Substitutions in a minibinder against a HAD hydrolase-like protein

A methionine on one of the target's helices lay at the heart of this site, with arginines nearby and a stretch of nonpolar side chains running beyond it. The target was a HAD hydrolase-like protein from a Gemmatimonadota bacterium, and the binder was a 74-residue, four-helix design. All structures and outcomes here came from computation, not from measurement.

Target sequence: MNPMASRQSPIGTIMQVLPKIGSVLRNLEPTWHLPSLDLLDAEFVAHHRIKALIWDVDGTITNFHDTTVADEARAFRTLSSIPDLQHAILSNAGEDRFRELGTIFPAVPVLKGYWWEDAVALRQILRGEDSWSAEQVAERAAAGAMPLRKPHGELVLAVTRHLGLVPHDVVMVGDQYFTDIAGANLAGVRSIKLSAIGPESLPRSIRMGQMVERLVYRLLHGAPVWERPRDRTIAREG

Starting binder: MDEEILEILDDVLPEYGPEFAAATLELYRAVLRNPDHPQYQQVKDLVELMHLEKYNGDDAEVERAMDDYERKYP

In silico complex, binder last:
């Protein structure tokens, strides 16, 4: 039964009645809106003292379910050459895509989290080695291990611990407010929001979800403030 | 009355759970109670698009409507 909340302050009412949801909604502001991954370069990394990047994949590095790095995400390849910069991939994708990502990105830890035994357990594929055998995957699922998904802050925190870093040294890179940005913020991890790449090929449910989250962001925070390109025109022409 | 919209949001946002869909619905409803809100028309258009997407069997019509929405609200 609805307790007759004839409230006239819509945002305040939501924050009071649904505190878990209010926490997510208050955590949609990224550290940076970047118009292009090209702005995420060695100078940016050094200036902001970034020691690791956690990457979403579909819509951030690849087109949806694609197997190649999109042209818009060419910076991902060049960032791999920065000394002492760590990388991890963290996707909400299911089992089949997770394994596929391990083959697409063999040199980068591809991580999947599970809620199991009252804690986050991380499974890793790196250099062709899956830290969970096929038997372990089946046994742990039967024992109640549940895939854990962004925006759960415990998932992102577990990744930062896996990298041996404190949250402030880590930056989540993604295209979705409700998962990538909220997950980073709930973990105390800084975040970069991108526009999704390859939007014309998205499944309708994904495309609609992006419309929903962009409107929610606009209602709560107004228009996004995108970072400006640094003046590099002189260097490039010279 | 907005049980239909709640179902649509839950289907569209499957990763977030029904409580998140409900909060999103309440935010949209609050805007729709104020026709002078700067985003009133955008919220109205998105809610109508969600309803069309959920309950229309014609994929081409839904695709055109999604294209039109994104053109109107880039």
């Amino acid at each position: 039964m609805n307790p007759m909340a004839s409230r006239q302050s819509p945002i305040g009412t939501i924050m009071q009645v649904l505190p878990k949801i209010g926490s997510v909604l208050r955590n949609l502001e990224p550290t940076w809106h970047l118009p292009s991954l090209d702005l995420l370069d060695a100078e940016f990394v050094a200036h902001h003292r970034i020691k690791a990047l956690i990457w979403d994949v579909d819509g951030t590095i690849t087109n949806f379910h694609d197997t190649t790095v999109a042209d818009e995400a060419r910076a991902f390849r060049t960032l791999s050459s920065i000394p002492d910069l760590q990388h991890a991939i963290l996707s909400n994708a299911g089992e089949d895509r997770f394994r596929e990502l391990g083959t697409i990105f063999p040199a980068v830890p591809v991580l999947k989290g599970y809620w199991w035994e009252d804690a986050v357990a991380l499974r890793q594929i790196l250099r062709g080695e899956d830290s969970w055998s096929a038997e372990q995957v089946a046994e742990r699922a039967a024992a109640g291990a549940m895939p854990l998904r962004k925006p759960h802050g415990e998932l992102v925190l577990a990744v930062t611990r896996h990298l041996g870093l404190v949250p402030h040294d880590v930056v989540m890179v993604g295209d979705q407010y409700f998962t990538d940005i909220a997950g980073a913020n709930l973990a105390g991890v800084r975040s970069i929001k991108l526009s999704a790449i390859g939007p014309e090929s998205l499944p309708r449910s994904i495309r609609m979800g992006q419309m929903v989250e962009r409107l929610v962001y606009r209602l709560l925070h107004g228009a996004p403030v995108w970072e400006r390109p640094r003046d590099r025109t002189i260097a490039r022409e010279g | 009355m907005d049980e239909e919209i709640l179902e649509i949001l839950d289907d569209v946002l499957p990763e977030y759970g029904p409580e998140f869909a409900a909060a999103t619905l309440e935010l949209y409803r609050a805007v729709l109670r104020n026709p002078d809100h700067p985003q009133y028309q955008q919220v109205k258009d998105l809610v109508e698009l969600m309803h069309l997407e959920k309950y229309n069997g014609d994929d081409a019509e839904v695709e055109r409507a999604m294209d039109d929405y994104e053109r109107k609200y880039p």

That methionine was M208. Below, residues numbered above 100 belong to the target, and the rest to the binder unless marked as the target's. Each trial was built on, and compared with, the best design so far, called the baseline.

Trial 1. Q42->Y, M66->E, D67->W and Y69->F were combined. Q42 had touched L215, M66 had spanned R204, R207, M208 and M211, D67 had paired with R207, and Y69 had met M211. Predicted affinity decreased sharply. Y42 hydrogen-bonded to the M211 backbone and E66 formed salt bridges with R204 and R207, but E66 left the methionines and W67 gave up its salt bridge. The new polar contacts apparently could not repay those losses.

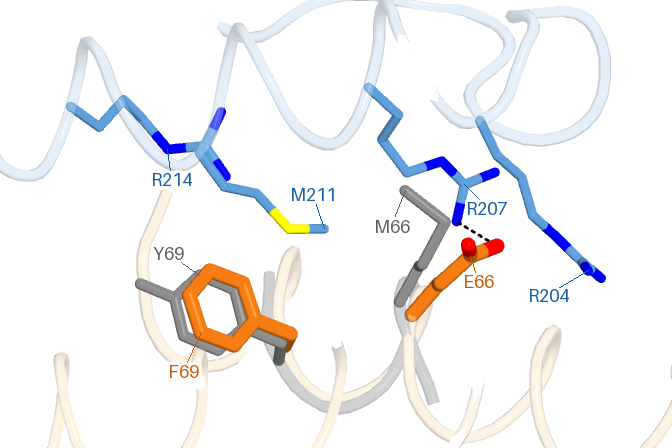
M66->E and Y69->F near R204, R207 and M211, with the old binder overlaid on the new pose (old side chains gray, new ones orange, target blue). In every panel, a dashed line is a polar contact in that particular model; the text counts only contacts that most of the models share.

Trial 2. L9->A, A23->R, Q42->F and E53->Q replaced residues touching V212, target I21, L215 and M208, respectively. The variant underperformed badly in silico. The binder moved, A9 lost V212, and R23 lay against target L25. A shortened leucine and a bulky charge among nonpolar residues were both plausible causes.

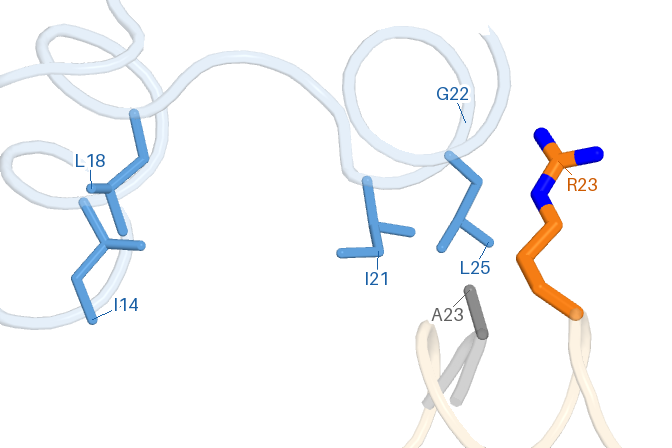
A23->R among target I14, L18, I21 and L25.

Trial 3. This trial made L13->V, E26->D, L46->F and D59->R. L13 had touched F178 and V212, E26 target I14, and L46 M211, V212 and L215, while D59 had paired with R204. The predicted effect was neutral. V13 and F46 kept their predecessors' partners and F46 added M208, suggesting some freedom in nonpolar size. Even R59's positive charge beside R204 brought no net penalty.

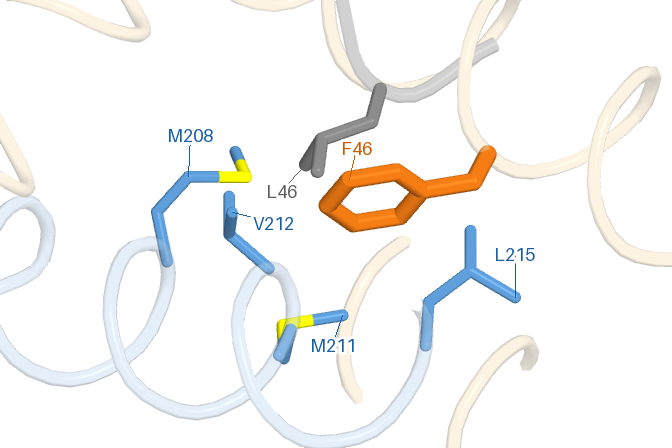
L46->F against M208, M211, V212 and L215.

Trial 4. L27->I changed a contact with V216, L219 and L220, and Q42->V one with L215. Predicted affinity decreased. V42 kept L215, but I27 instead faced target P10, I11 and I14, while Y28 lost V216 and V31 lost L219. Isoleucine branches closer to the backbone than leucine, which may have unsettled helix 2.

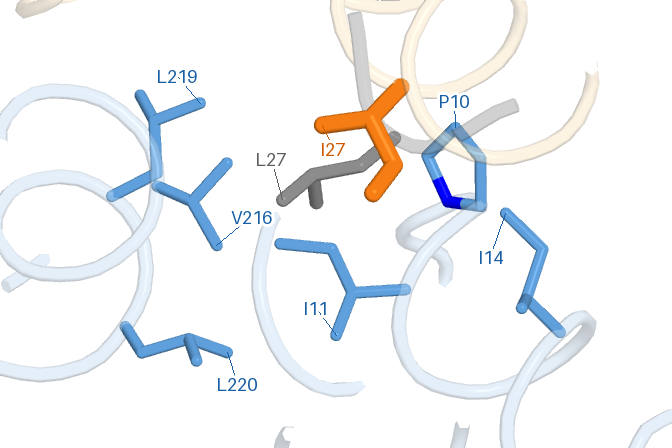
L27->I between target P10, I11 and I14 and target V216, L219 and L220.

Trial 5. E26->R and D59->A altered the contact with target I14 and the salt bridge to R204. Predicted affinity held steady. R26 made no lasting contact, A59 only grazed R204, and E63 lost its pairing with R207. As in trial 3, these links seemed dispensable, perhaps because water competes for exposed charges.

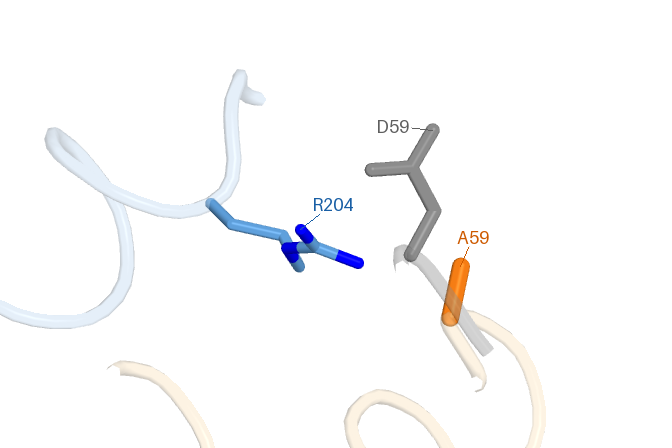
D59->A beside R204.

Trial 6. R33->D changed a residue without a stable target contact, and Q39->D one resting against R218 and L219. The predicted effect was positive, and this variant became the baseline. D39 formed a salt bridge with R218 while keeping L219, and A23 and T24 gained target L25 and V216, respectively. The charge pair was the likeliest reason, although D33, still out of contact, could have helped indirectly.

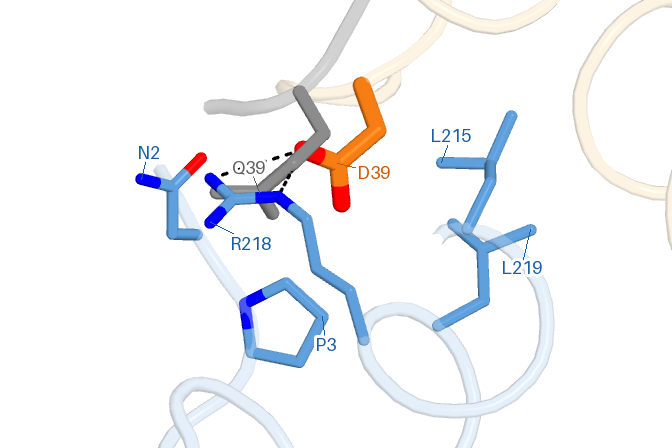
Q39->D near L215, R218 and L219.

Trial 7. L9->M, F20->Y, V31->L and P38->L came next. L9 had touched V212, F20 target V24 and F178, and V31 L219; P38 had no regular partner. The predicted effect was strongly negative. The binder settled differently, M9 and L31 made no lasting contact, and Y20 left target V24 for G209 and V212 while keeping F178. Its hydroxyl may have suited the nonpolar patch poorly.

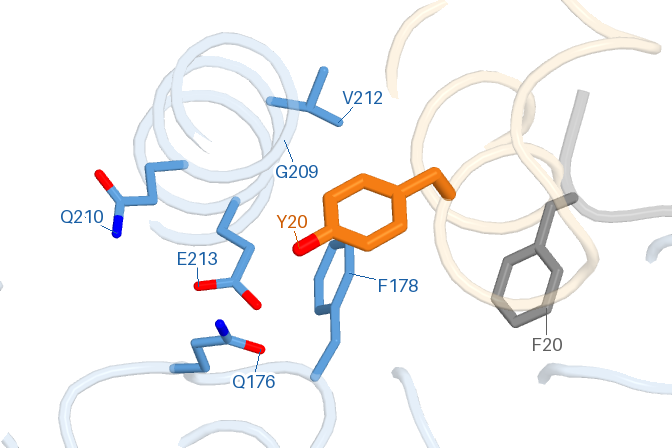
F20->Y near F178, G209 and V212, with the old binder overlaid on the new pose.

Trial 8. L6->K changed a residue outside the interface, and M50->L one touching M208. The variant matched the baseline in silico, and neither substitution was kept. L50 retained M208 and added V212, so leucine seemed an adequate nonpolar stand-in. New contacts from N34, H37 and P38 to target P10 and T13 brought no net gain.

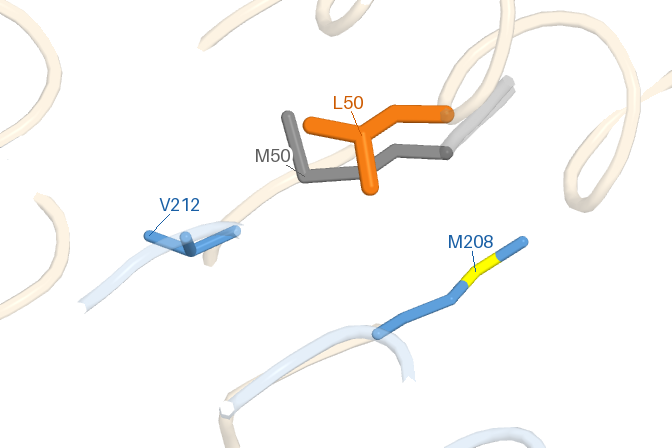
M50->L beside M208 and V212.

Trial 9. V12->L, E15->A, Q42->H and E53->H were tested together. V12 and E53 had touched M208, E15 had paired with R149, and Q42 had met L215. Predicted affinity was essentially unchanged. L12 added S205 and H53 hydrogen-bonded to R204, while A15 lost the salt bridge. Gains and losses may have cancelled, or all been small.

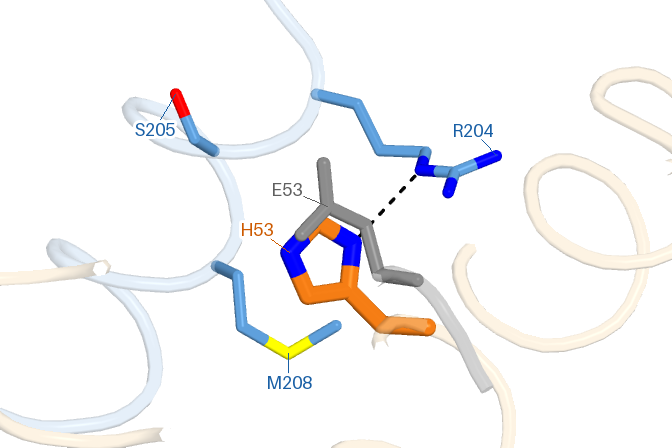
E53->H near R204, S205 and M208.

Trial 10. The substitutions were L13->A, E15->K, L27->Y and L49->F. L13 had touched F178 and V212, E15 R149, L27 V216, L219 and L220, and L49 M208. Predicted affinity fell steeply. No reliable binding arrangement emerged, so contacts could not explain the result. Shrinking one nonpolar residue while enlarging others may have spoiled the fit.

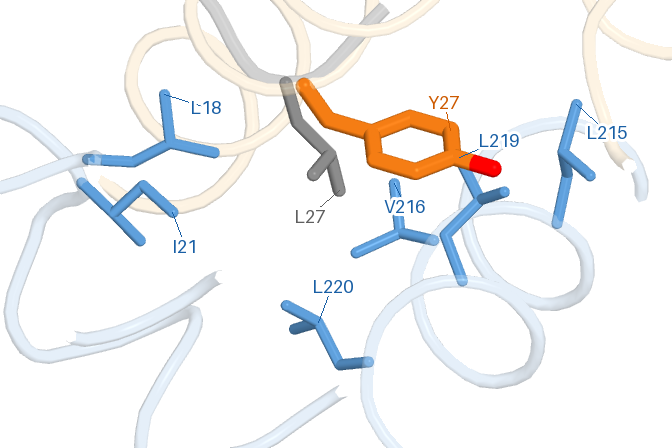
L27->Y near V216, L219 and L220, with the variant overlaid on the baseline pose.

Trial 11. L13->A, F20->G and V31->G trimmed side chains that together covered F178, V212, L219 and target V24, while M66->K changed the residue spanning R204 through M211. The variant underperformed by a wide margin in silico. The binder shifted and the trimmed positions lost contact. K66 left M208 and placed positive charge near R204, despite hydrogen-bonding to its backbone. Lost nonpolar burial probably mattered.

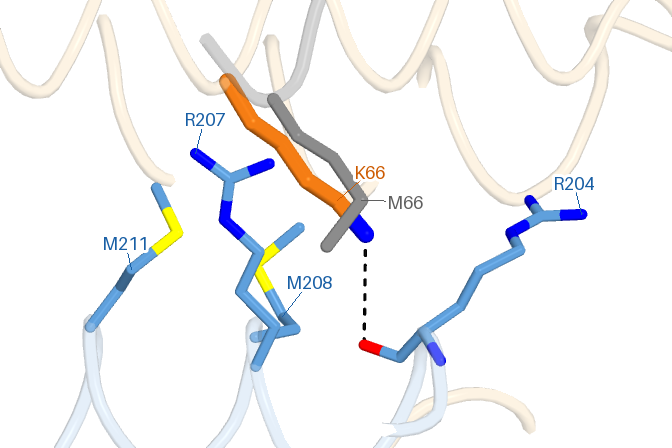
M66->K among R204, R207, M208 and M211.

Trial 12. E26->A and E63->A removed acids that, in this baseline, had no stable partner and only brushed R204, respectively. The predicted effect was negligible. The alanines merely grazed target I14 and R207, consistent with neither glutamate contributing much here.

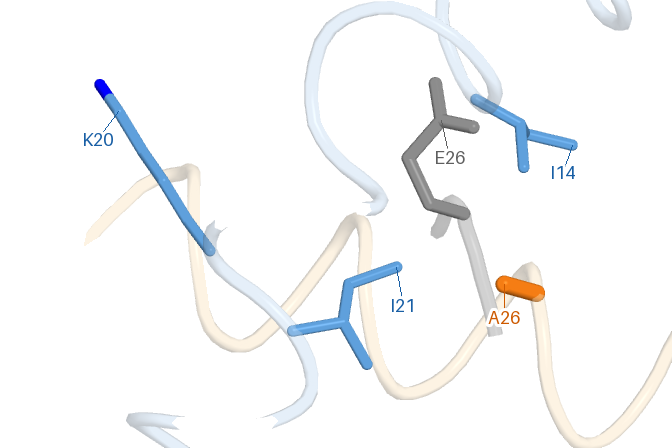
E26->A near target I14, K20 and I21.

Trial 13. E19->L changed a loop residue with no regular partner, and L49->K one lying against M208. A large decrease in predicted affinity followed. L19 reached target V17, but K49 scarcely met M208, and A23 and T24 lost the contacts gained in trial 6. Exchanging nonpolar cover on M208 for a charge was a likely cost, though not tested alone.

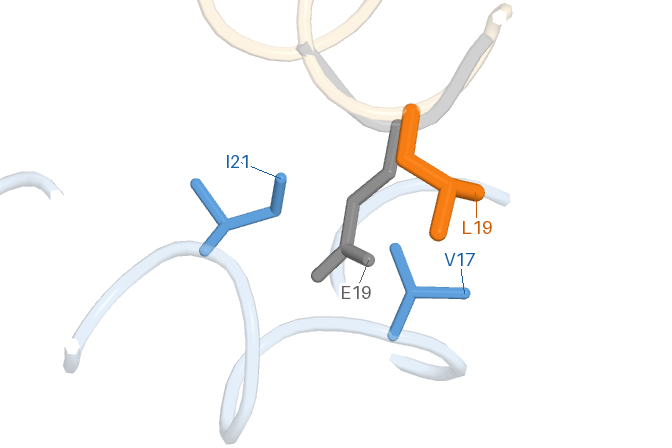
E19->L near target V17 and I21, with the old binder overlaid on the new pose.

Trial 14. L6->K, A22->P and N34->D changed residues without stable target contacts, and E53->R one touching M208. This variant outperformed the baseline in silico and replaced it. D34 hydrogen-bonded to target T13, and R53 lay along S205 and M208. Y16 gained S205, M208 and G209 as L9, V12 and L13 lost contacts. Proline, early in helix 2, may have favored this rearrangement, but no substitution could be credited alone.

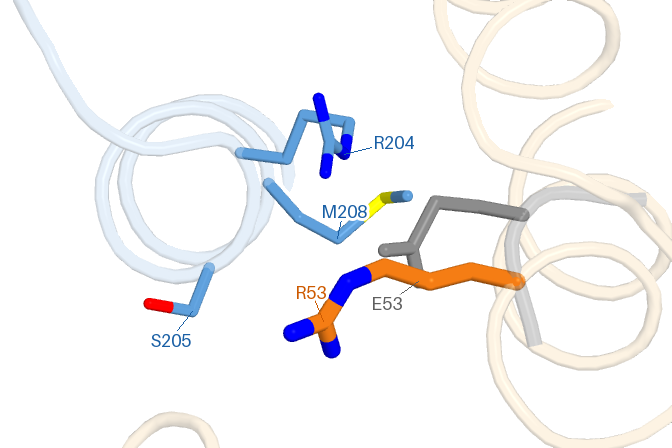
E53->R near R204, S205 and M208.

Trial 15. Y16->N, E26->W, V43->D and E70->D were applied. Y16 had covered S205, M208, G209 and V212, E26 had touched target I21, V43 had met L215, and E70 had paired with R207 and R214. The predicted effect was severely negative. The complex could not be modelled reliably, leaving the cause open; losing the aromatic ring and putting an acid against L215 were both suspects.

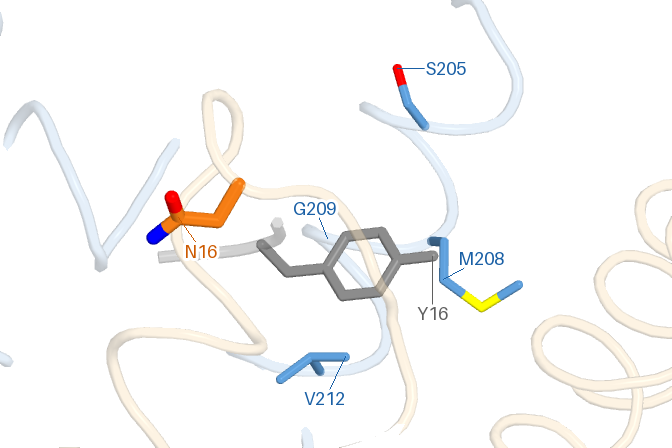
Y16->N near S205, M208, G209 and V212, with the variant overlaid on the baseline pose.

Trial 16. E26->H altered the contact with target I21, and E63->R what were now salt bridges to R204 and R207. The variant underperformed in silico. H26 touched target K20, R63 sat near the like-charged R207, and Y16 lost S205, M208 and V212. Since alanine had been tolerated at 63 earlier, repulsion may have mattered more than the missing bridges.

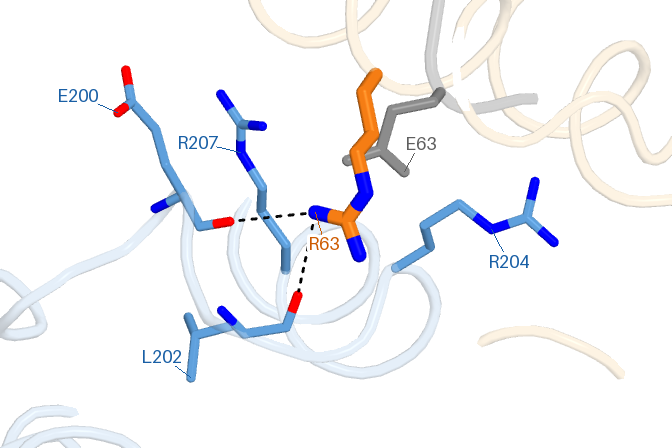
E63->R near E200, R204 and R207.

Trial 17. This trial combined Y16->M, E19->L, L27->E and Y28->W. Y16 had lain over M208 and its neighbors, E19 against P151, and L27 and Y28 against V216 and L219, with Y28 also hydrogen-bonding to the V212 backbone. Predicted affinity dropped greatly. The binder repositioned, E27 only skimmed L220, and W28 kept L215 but lost the hydrogen bond. Disrupting helix 2's nonpolar face probably outweighed L19's new contacts with target M15 and L18.

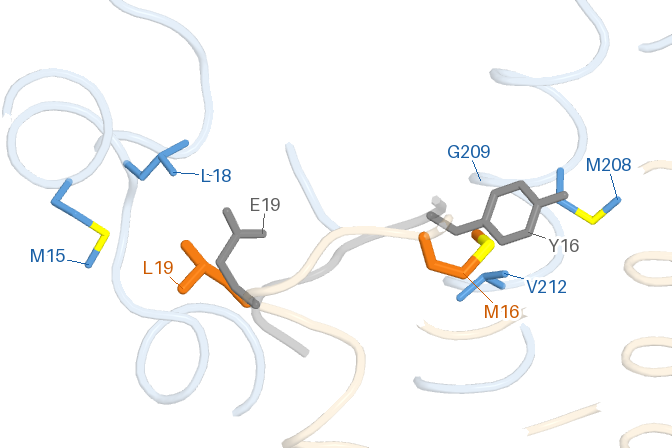
Y16->M and E19->L near target M15, L18, M208 and V212, with the old binder overlaid on the new pose.

Trial 18. G17->V, F20->Y, L27->G and R53->M were introduced. G17 had brushed F178, F20 had nestled among target V24, L25, L28, F178 and A182, L27 had joined target I14 and I21 to V216, L219 and L220, and R53 had touched S205 and M208. The predicted effect was heavily negative. V17 met F178 and V212, but Y20 kept only target V24 and F178, and G27 lost nearly everything. The emptied leucine site and added hydroxyl were likely contributors.

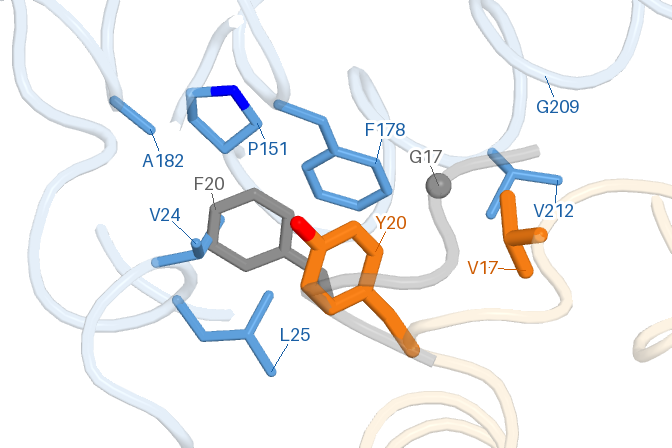
F20->Y and G17->V near target V24, L25, F178 and V212.

The best design came from trial 14 and carried L6->K, A22->P, R33->D, N34->D, Q39->D and E53->R. It far outperformed the start in silico, with a confidently predicted interface.

Final binder: MDEEIKEILDDVLPEYGPEFAPATLELYRAVLDDPDHPDYQQVKDLVELMHLRKYNGDDAEVERAMDDYERKYP

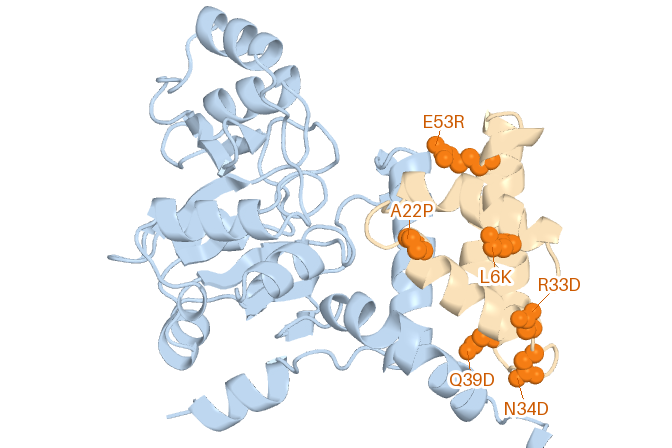
The final complex, with the target pale blue, the binder pale orange and side chains that differ from the start as orange spheres.

Although substitutions were always tested in groups, the predictions favored a continuous nonpolar face: phenylalanine at 20 by F178, leucine at 27 against V216, L219 and L220, and tyrosine at 16 over M208 and at 28 to reach the V212 backbone. They favored nonpolar side chains at 43, 46, 49, 50 and 66 along M208, M211, V212 and L215, with some latitude at 46 and 50. At the rim, the better designs had aspartate at 39 facing R218, joined later by aspartate at 34 by target T13 and arginine at 53. Positions 26 and 59 tolerated varied side chains. The predictions argued against adding charge within the nonpolar face, shrinking or reshaping 20 and 27, and placing positive residues at 63 or 66 beside R204 and R207.